Biochemist: The target is a bacterial MIP18 family-like domain-containing protein: MSDKLPEEVIPLAESGGERQPEAKRTDGKSHVDSAPGDTTDLLKESVVAALKTVYDPEIPVNIYELGLIYNIIIDEDQNVHVDMTLTSPACPAAQELPAAARRSIEHIQEVKSAHIEIVFDPPWGPDKMSDVAKVELGFM

The starting nanobody, numbered sequentially along the chain, is: EVQLVESGGGLVQAGESLRLSCAASGSISSSYYLGWYRQPPGKQREGVAAIIGEVPTIYAESVKGRFAISKANAKNTVYLQMNSLRPEDTAVYYCKVQRKGRQYWGQGTQVTVSS

In silico complex, binder last:
């Protein structure tokens, strides 16, 4: 999908007369309520955007394009859980980056809470970098 | 604050080797990004090789298998071993260090590879 807006920012309005507004429901009414995917997808886009504002102090690339984010889970109560790694266990930014990442996500108005879990498996390597990161470093 | 001086460039024939050195005025053991870049005649500066921390390395596709980046922390020196040189490797080669949010560049050393 080349257009980010149509699939994440505004789901097609659910105002077709027969279809109910979408909401998280445990009911069996089967209308695709405010389908959890629609709201979660928009919030996930905001979380990714926030993470892209956090830069590694030694490698001039944001932590998302650098490939430090291994997993983002947003639960139905809008609590955000992120598995994040570092370029090495001895990284000088080992305390500052997770705190900056957490704060960037917490600034999102819809977010109830944010938790960053530091993980080292699999170990980070340059193959985790996006093409954007490689361009920013001058390798493409 | 950090001064970088490249050396080891020169004129060589295709297929030969050169080793570039970049001497830093301060400790490089705490630096997380150390790199070699080059500017071919009439072209933009491009990345050649980099070390992230102590082990992970990046290479441009055009130099993989021929060039090797390394460092000696005790000597505050970054190296670029260039083997199997080609005329396309002709460029001014620059050393880069990224430290504490600032980047530092050397003045460059000319490498010319004749066919």
């Amino acid at each position: 999908m080349s257009d980010k807006l149509p699939e994440e920012v505004i789901p097609l309005a659910e105002s077709g007369g027969e279809r109910q507004p979408e909401a998280k429901r445990t009911d069996g009414k089967s209308h695709v309520d405010s389908a959890p995917g629609d709201t979660t997808d928009l919030l996930k886009e905001s979380v990714v955007a926030a993470l892209k504002t956090v830069y590694d102090p030694e490698i001039p690339v944001n932590i998302y394009e650098l490939g430090l984010i291994y997993n983002i889970i947003i639960d139905e109560d809008q609590n955000v859980h992120v598995d994040m790694t570092l370029t090495s266990p001895a990284c000088p930014a080992a305390q500052e980056l997770p705190a900056a990442a957490r704060r960037s996500i917490e600034h999102i108005q819809e977010v109830k809470s944010a938790h960053i879990e530091i993980v080292f498996d699999p170990p980070w390597g340059p193959d985790k970098m996006s093409d954007v990161a490689k361009v920013e470093l001058g390798f493409m | 604050e950090v001064q970088l001086v490249e050396s080891g460039g020169g004129l060589v024939q295709a297929g030969e080797s050169l080793r570039l050195s970049c001497a830093a005025s301060g400790s490089i053991s705490s630096s997380y990004y150390l790199g070699w870049y080059r500017q071919p005649p009439g072209k933009q500066r491009e990345g050649v090789a980099a070390i992230i921390g102590e082990v992970p390395t990046i290479y441009a596709e055009s130099v993989k298998g021929r060039f090797a980046i390394s460092k000696a922390n005790a000597k505050n020196t970054v190296y670029l071993q260039m083997n199997s040189l080609r005329p396309e490797d002709t460029a001014v080669y620059y050393c880069k260090v990224q430290r504490k949010g600032r980047q530092y560049w050397g003045q460059g050393t000319q490498v010319t590879v004749s066919s």

Structural biologist: Every structure and binding outcome here is computed, not measured.

Biochemist: Assuming the Tyr33Lys/Ile52Gln/Gln98Val mutant were built, would it beat our template, the starting nanobody?

Structural biologist: Probably not; it is predicted to fall far short, with no reliable placement on the target. The template's Tyr33 in CDR1 and Ile52 in CDR2 share target Ile59 and reach Leu137 and Trp124, respectively. Polar replacements may suit that greasy surface poorly, though CDR3's Gln98, against target Glu58 and Pro60, changes too.

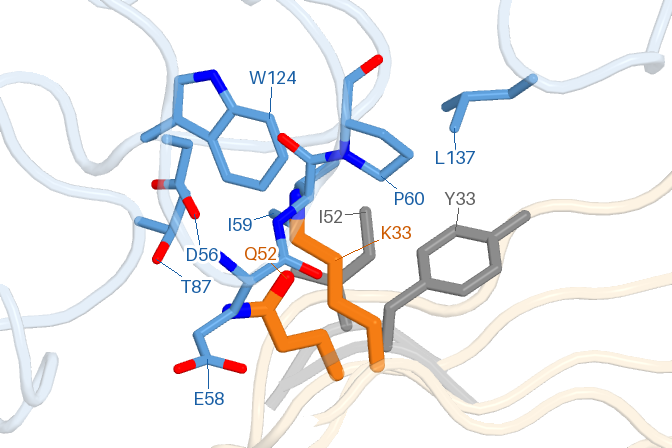
Ile52Gln and Tyr33Lys overlaid on the template's pose near target Ile59, Trp124 and Leu137, with old side chains gray, new ones orange and target residues blue. Dashes in these pictures mark polar contacts in a single prediction; only those that persist from model to model count as bonds in the text.

Biochemist: Is Tyr32Ser/Ile58Trp/Tyr59Asp an upgrade?

Structural biologist: No, a large predicted downgrade, without a dependable complex. In the template, CDR1's Tyr32 hydrogen-bonds to target Ser88 and the Ala90 and Cys91 backbone, while CDR2's Ile58 nestles against target Pro126, Met129 and Phe139. Serine may be too short and tryptophan too bulky.

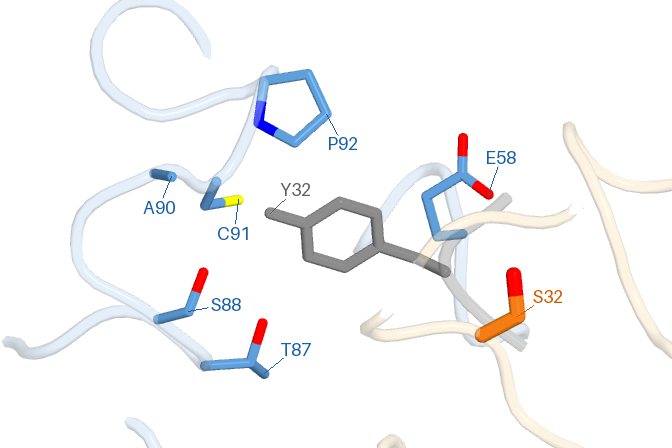
Tyr32Ser beside target Ser88, Ala90 and Cys91.

Biochemist: Is Pro56Val/Ile58Lys/Tyr59Lys worth pursuing for binding?

Structural biologist: No, it is expected to bind far worse, and its position is uncertain. The template's Pro56, in CDR2, rests on target Trp124 and Pro126, while its Tyr59 only grazes target Phe139. I suspect the charge replacing Ile58 amid nonpolar neighbors, but no change is isolated.

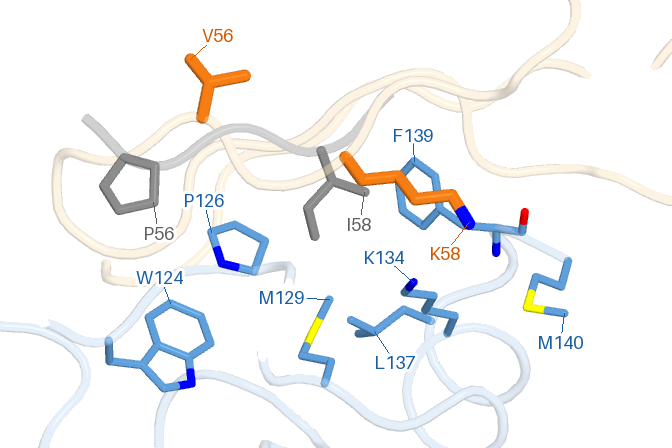
Ile58Lys and Pro56Val overlaid on the template's pose near target Trp124, Pro126 and Phe139.

Biochemist: Does Tyr32Phe/Tyr59Asn/Gly101Pro compromise binding?

Structural biologist: Yes, severely in the prediction, which finds no convincing arrangement. Phenylalanine lacks Tyr32's hydroxyl, and proline's rigid backbone may disrupt the main-chain hydrogen bond between CDR3's Gly101 and target Pro57.

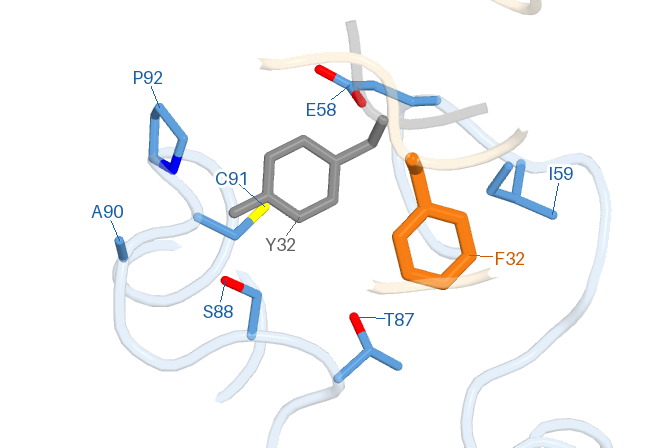
Tyr32Phe near target Glu58, Ser88 and Pro92.

Biochemist: Would Tyr32Phe/Tyr33Met/Gly101Leu tighten or loosen the grip?

Structural biologist: Loosen it, by prediction. Phe32 still touches target Glu58 and Pro92 but loses the tyrosine's hydrogen bonds. Met33 keeps target Leu137 without Ile59, and Leu101 forfeits the backbone bond to target Pro57. Together these losses seem to outweigh a new contact between framework Tyr37 and target Phe139.

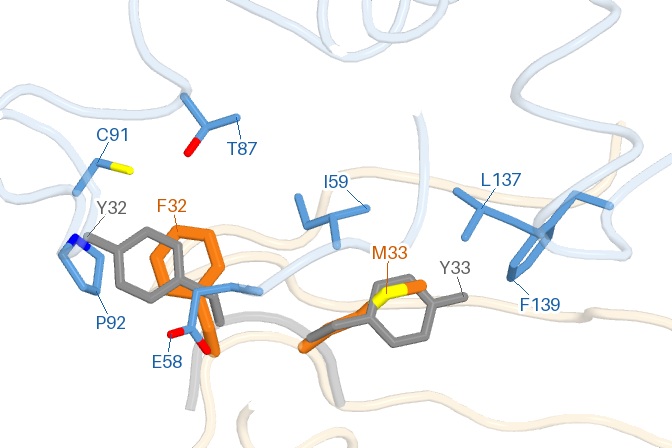
Tyr32Phe and Tyr33Met near target Ile59, Pro92 and Leu137.

Biochemist: Does Tyr33Lys/Tyr59Asp hold onto the target as well as the template?

Structural biologist: No, its modelled hold is far weaker, with no trustworthy docking. A charge again replaces the ring against target Ile59 and Leu137. Since binder Tyr59 has so little contact, Lys33 is the likelier cause, though Asp59 could disturb the nanobody itself.

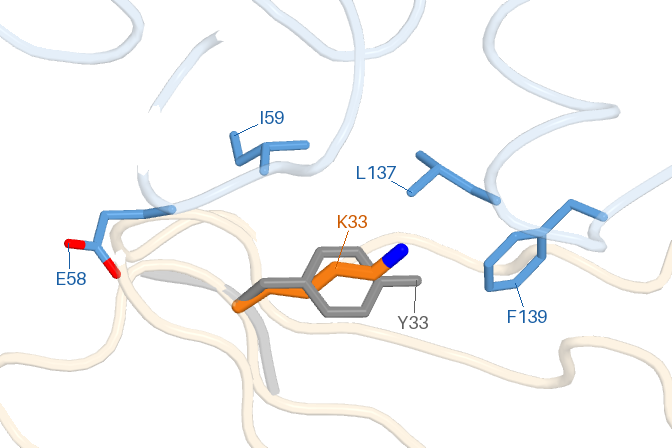
Tyr33Lys overlaid on the template's pose near target Ile59 and Leu137.

Biochemist: Would Tyr32Pro/Ile58Trp/Tyr59Met beat the template?

Structural biologist: Probably not; it is computed to be far worse, and cannot be placed with confidence. Proline cannot reproduce Tyr32's hydrogen bonds and may bend CDR1, while tryptophan could crowd Ile58's site beside target Phe139.

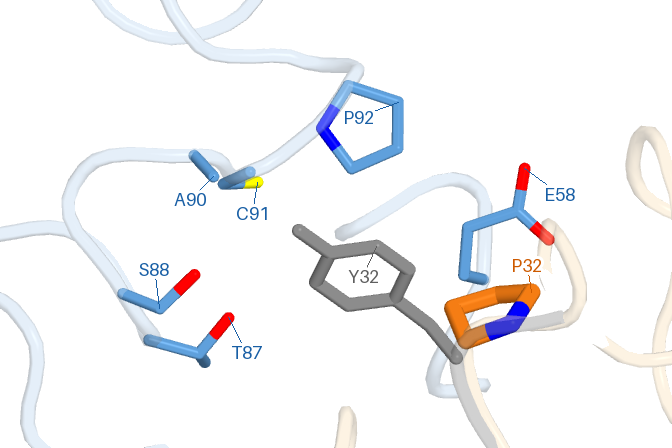
Tyr32Pro overlaid on the template's pose near target Ser88, Cys91 and Pro92.

Biochemist: Is Tyr32Phe/Tyr33Gly an upgrade?

Structural biologist: No, a predicted downgrade. Phe32 retains target Glu58, Cys91 and Pro92 but no hydrogen bonds. Gly33 has no side chain to cover target Ile59 and Leu137, so polar and nonpolar contacts disappear together.

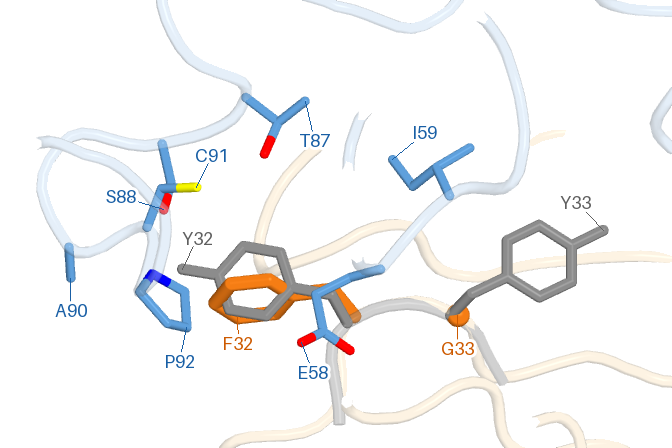
Tyr32Phe and Tyr33Gly near target Glu58, Ile59 and Cys91.

Biochemist: Is Pro56Asn/Gln98Gly/Arg99Lys worth pursuing?

Structural biologist: Yes, it is predicted to bind better and becomes the template. Asn56 preserves proline's contacts with target Trp124 and Pro126, and Lys99, like arginine, just brushes target Glu58. Gly98 gives up glutamine's contacts with target Glu58 and Pro60, but binder Gln103 now reaches Pro60. Perhaps the smaller residue makes room for it.

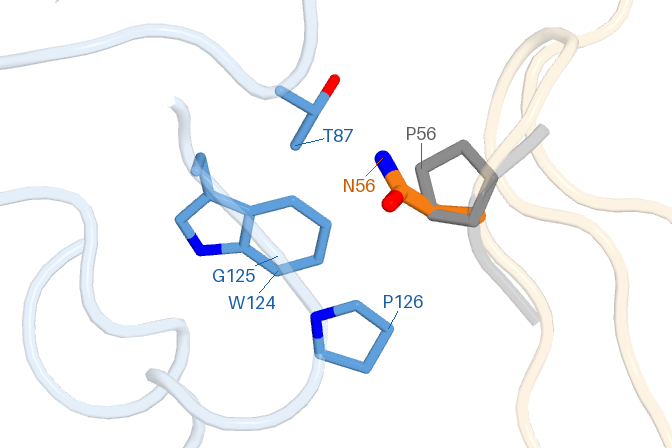
Pro56Asn beside target Trp124 and Pro126.

Biochemist: Does Tyr33Glu/Ile58Tyr compromise binding relative to this template?

Structural biologist: Yes, the computed loss is large. Glu33 only skims target Ile59 and Leu137, and binder Ile52 loses Ile59 too. Tyr58 trades target Met129 for Lys134. An acid is plausibly unwelcome on a hydrophobic patch so near target Glu58.

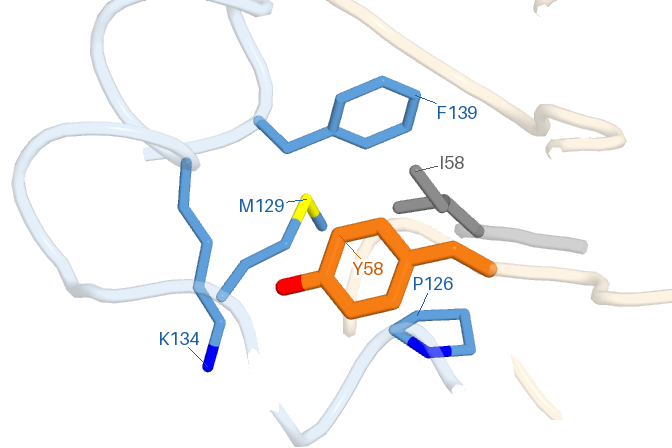
Ile58Tyr among target Pro126, Met129, Lys134 and Phe139.

Biochemist: Would Tyr33His/Ala50Pro/Tyr59Trp tighten or loosen the grip?

Structural biologist: Loosen it greatly, the prediction says, leaving no clear binding mode. Histidine offers target Ile59 and Leu137 a more polar ring, and proline could distort the strand where the binder's Ala50 meets target Phe139. Trp59's share is unknown.

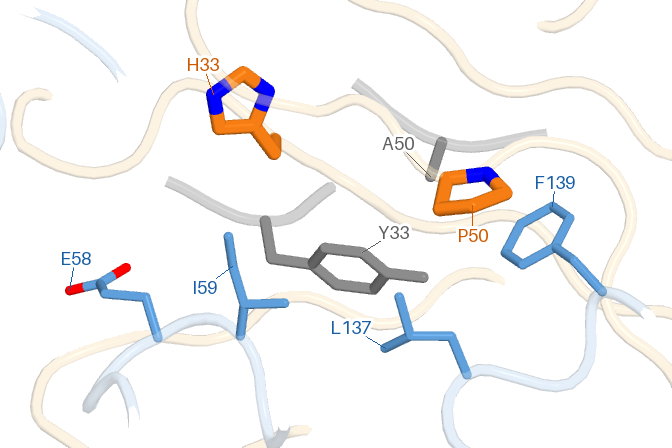
Tyr33His and Ala50Pro overlaid on the template's pose near target Ile59, Leu137 and Phe139.

Biochemist: Does Asn56Ser/Ile58Leu/Gln103Glu hold on as well as the template?

Structural biologist: Yes, about as well in the model, so the template stays. Leu58 keeps all of isoleucine's partners. Ser56 loses target Trp124, and Glu103 loses glutamine's hydrogen bond to the target Glu58 backbone and most contact with Pro60. Closer contact between binder Tyr32 and target Ser88 and Ala90 may compensate.

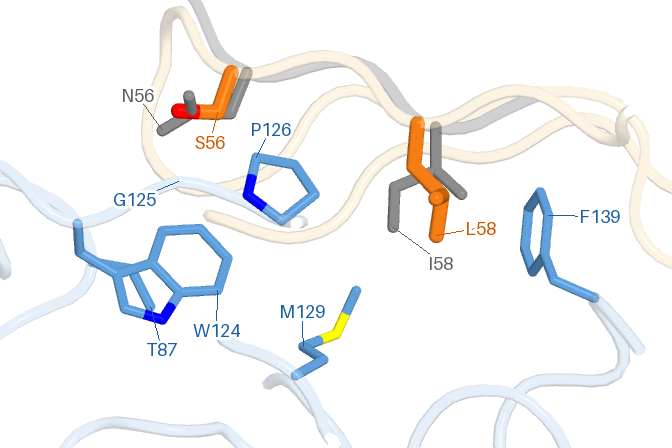
Ile58Leu and Asn56Ser near target Trp124, Pro126 and Phe139.

Biochemist: Would Ser31Gly/Tyr32Phe/Tyr33Ser beat the template?

Structural biologist: Probably not; they are predicted to be about even, and the template stays. Gly31 drops a faint contact, and Phe32 retains only target Pro92. Ser33 leaves the hydrophobic patch but hydrogen-bonds to the target Glu58 backbone. That bond may help, though the contacts don't fully explain the tie.

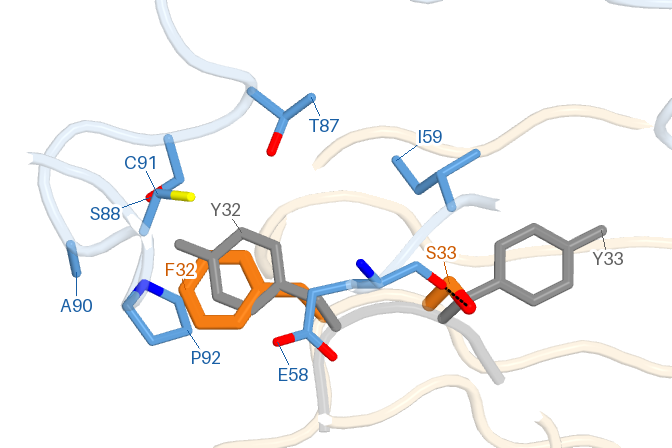
Tyr32Phe and Tyr33Ser near target Glu58, Ile59 and Pro92.

Biochemist: Is Tyr32Lys/Tyr33Phe/Lys100Gly an upgrade?

Structural biologist: Yes, a predicted upgrade, and our new template. The nanobody shifts, and Lys32 exchanges tyrosine's hydrogen bonds for a salt bridge with target Asp56, a backbone hydrogen bond to Glu58 and contact with Ile59. Phe33 keeps target Ile59, and Gly100 preserves the backbone bond to target Glu58, although Gly101 loses its bond to target Pro57. Matching the acidic loop's charge probably helps, but these changes come together.

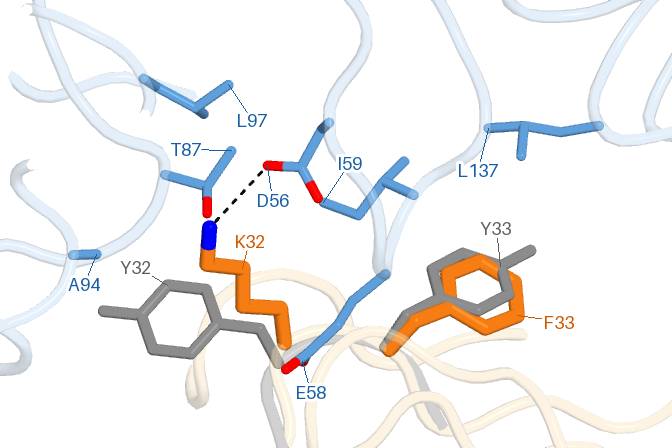
Tyr32Lys and Tyr33Phe near target Asp56, Glu58 and Ile59, with the old binder overlaid on the new pose.

Biochemist: Is Lys32Leu/Gly53Ala/Arg102Ile worth pursuing?

Structural biologist: No, it is expected to bind worse. The pose moves again, and Leu32 keeps the backbone bond to target Glu58 but cannot form the Asp56 salt bridge. Ala53 gains target Thr87 as Ile52 loses it, and binder position 102 stays peripheral. This supports a role for the lysine's charge without proving it.

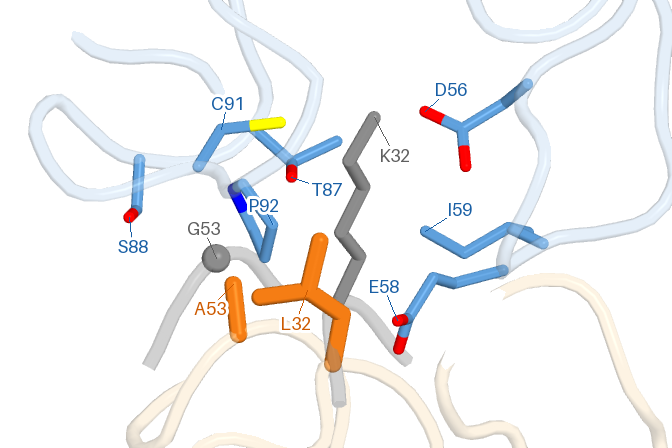
Lys32Leu and Gly53Ala near target Asp56, Glu58 and Thr87.

Biochemist: Does Glu54Gly/Gly101Trp compromise binding?

Structural biologist: No, it is a computed improvement and takes over as template. Where glycine hardly reached, Trp101 lies across target Tyr55, Asp56 and Pro57 and restores the backbone bond to Pro57. Binder Phe33 gains target Leu137, and Ile52 regains target Ile59. Gly54 sheds only a marginal contact with target Ser88, so the broad ring is the likelier contributor, though removing an acid might also help.

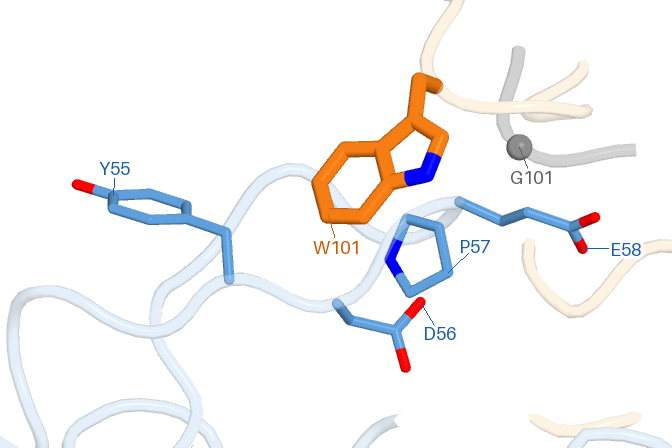
Gly101Trp beside target Tyr55, Asp56 and Pro57.

Biochemist: Would Gly53Gln/Gly98Tyr/Lys99Arg tighten or loosen the grip?

Structural biologist: Loosen it sharply, by prediction. Gln53 adds hydrogen bonds to target Thr87, Tyr98 meets target Glu58 and Pro60, and Arg99 remains marginal. But binder Lys32 and Gln103 both lose their hydrogen bonds to target Glu58, and Trp101 loses target Asp56. The added bulk may displace more valuable contacts than it makes.

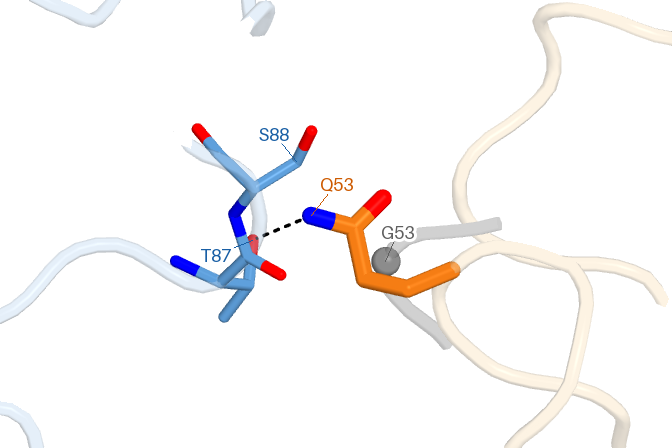
Gly53Gln near target Thr87 and Ser88.

Biochemist: Which design comes out best?

Structural biologist: The template carrying Tyr32Lys/Tyr33Phe/Glu54Gly/Pro56Asn/Gln98Gly/Arg99Lys/Lys100Gly/Gly101Trp, which has a confidently modelled interface and is predicted to bind far better than the start: EVQLVESGGGLVQAGESLRLSCAASGSISSSKFLGWYRQPPGKQREGVAAIIGGVNTIYAESVKGRFAISKANAKNTVYLQMNSLRPEDTAVYYCKVGKGWRQYWGQGTQVTVSS

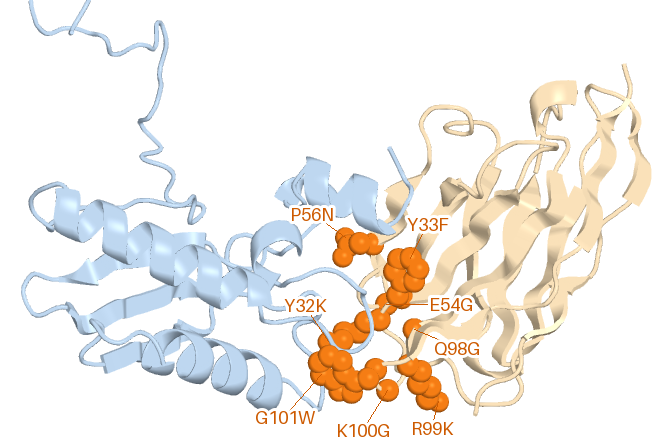
The whole final complex, with the target pale blue, the binder pale orange and side chains that differ from the start as orange spheres.

Biochemist: What does this target want from a binder?

Structural biologist: Along the target's acidic loop, Tyr55 to Pro60, the predictions favor a positive charge at binder position 32, a broad aromatic at 101, and hydrogen bonds involving the loop's backbone, as Gln103 makes. Glycine at 98 appears to leave useful room.

On the target's nonpolar surface, they favor the binder's Phe33 against Ile59 and Leu137, Ile52 against Ile59, Trp124 and Met129, and Ala50 plus isoleucine or leucine at 58 against Phe139. The binder's Asn56 covers target Trp124 and Pro126, while framework Tyr37 and Gly47 hydrogen-bond to the backbone of target Leu137 and Gly138.

They disfavor charges at binder positions 33 and 58, large rings at 58 and 98, and proline at 32, 50 or 101. Every mutant altering binder Tyr59 also fares badly, despite its slight contact. Each of these changes comes with others, so the individual preferences remain inferences.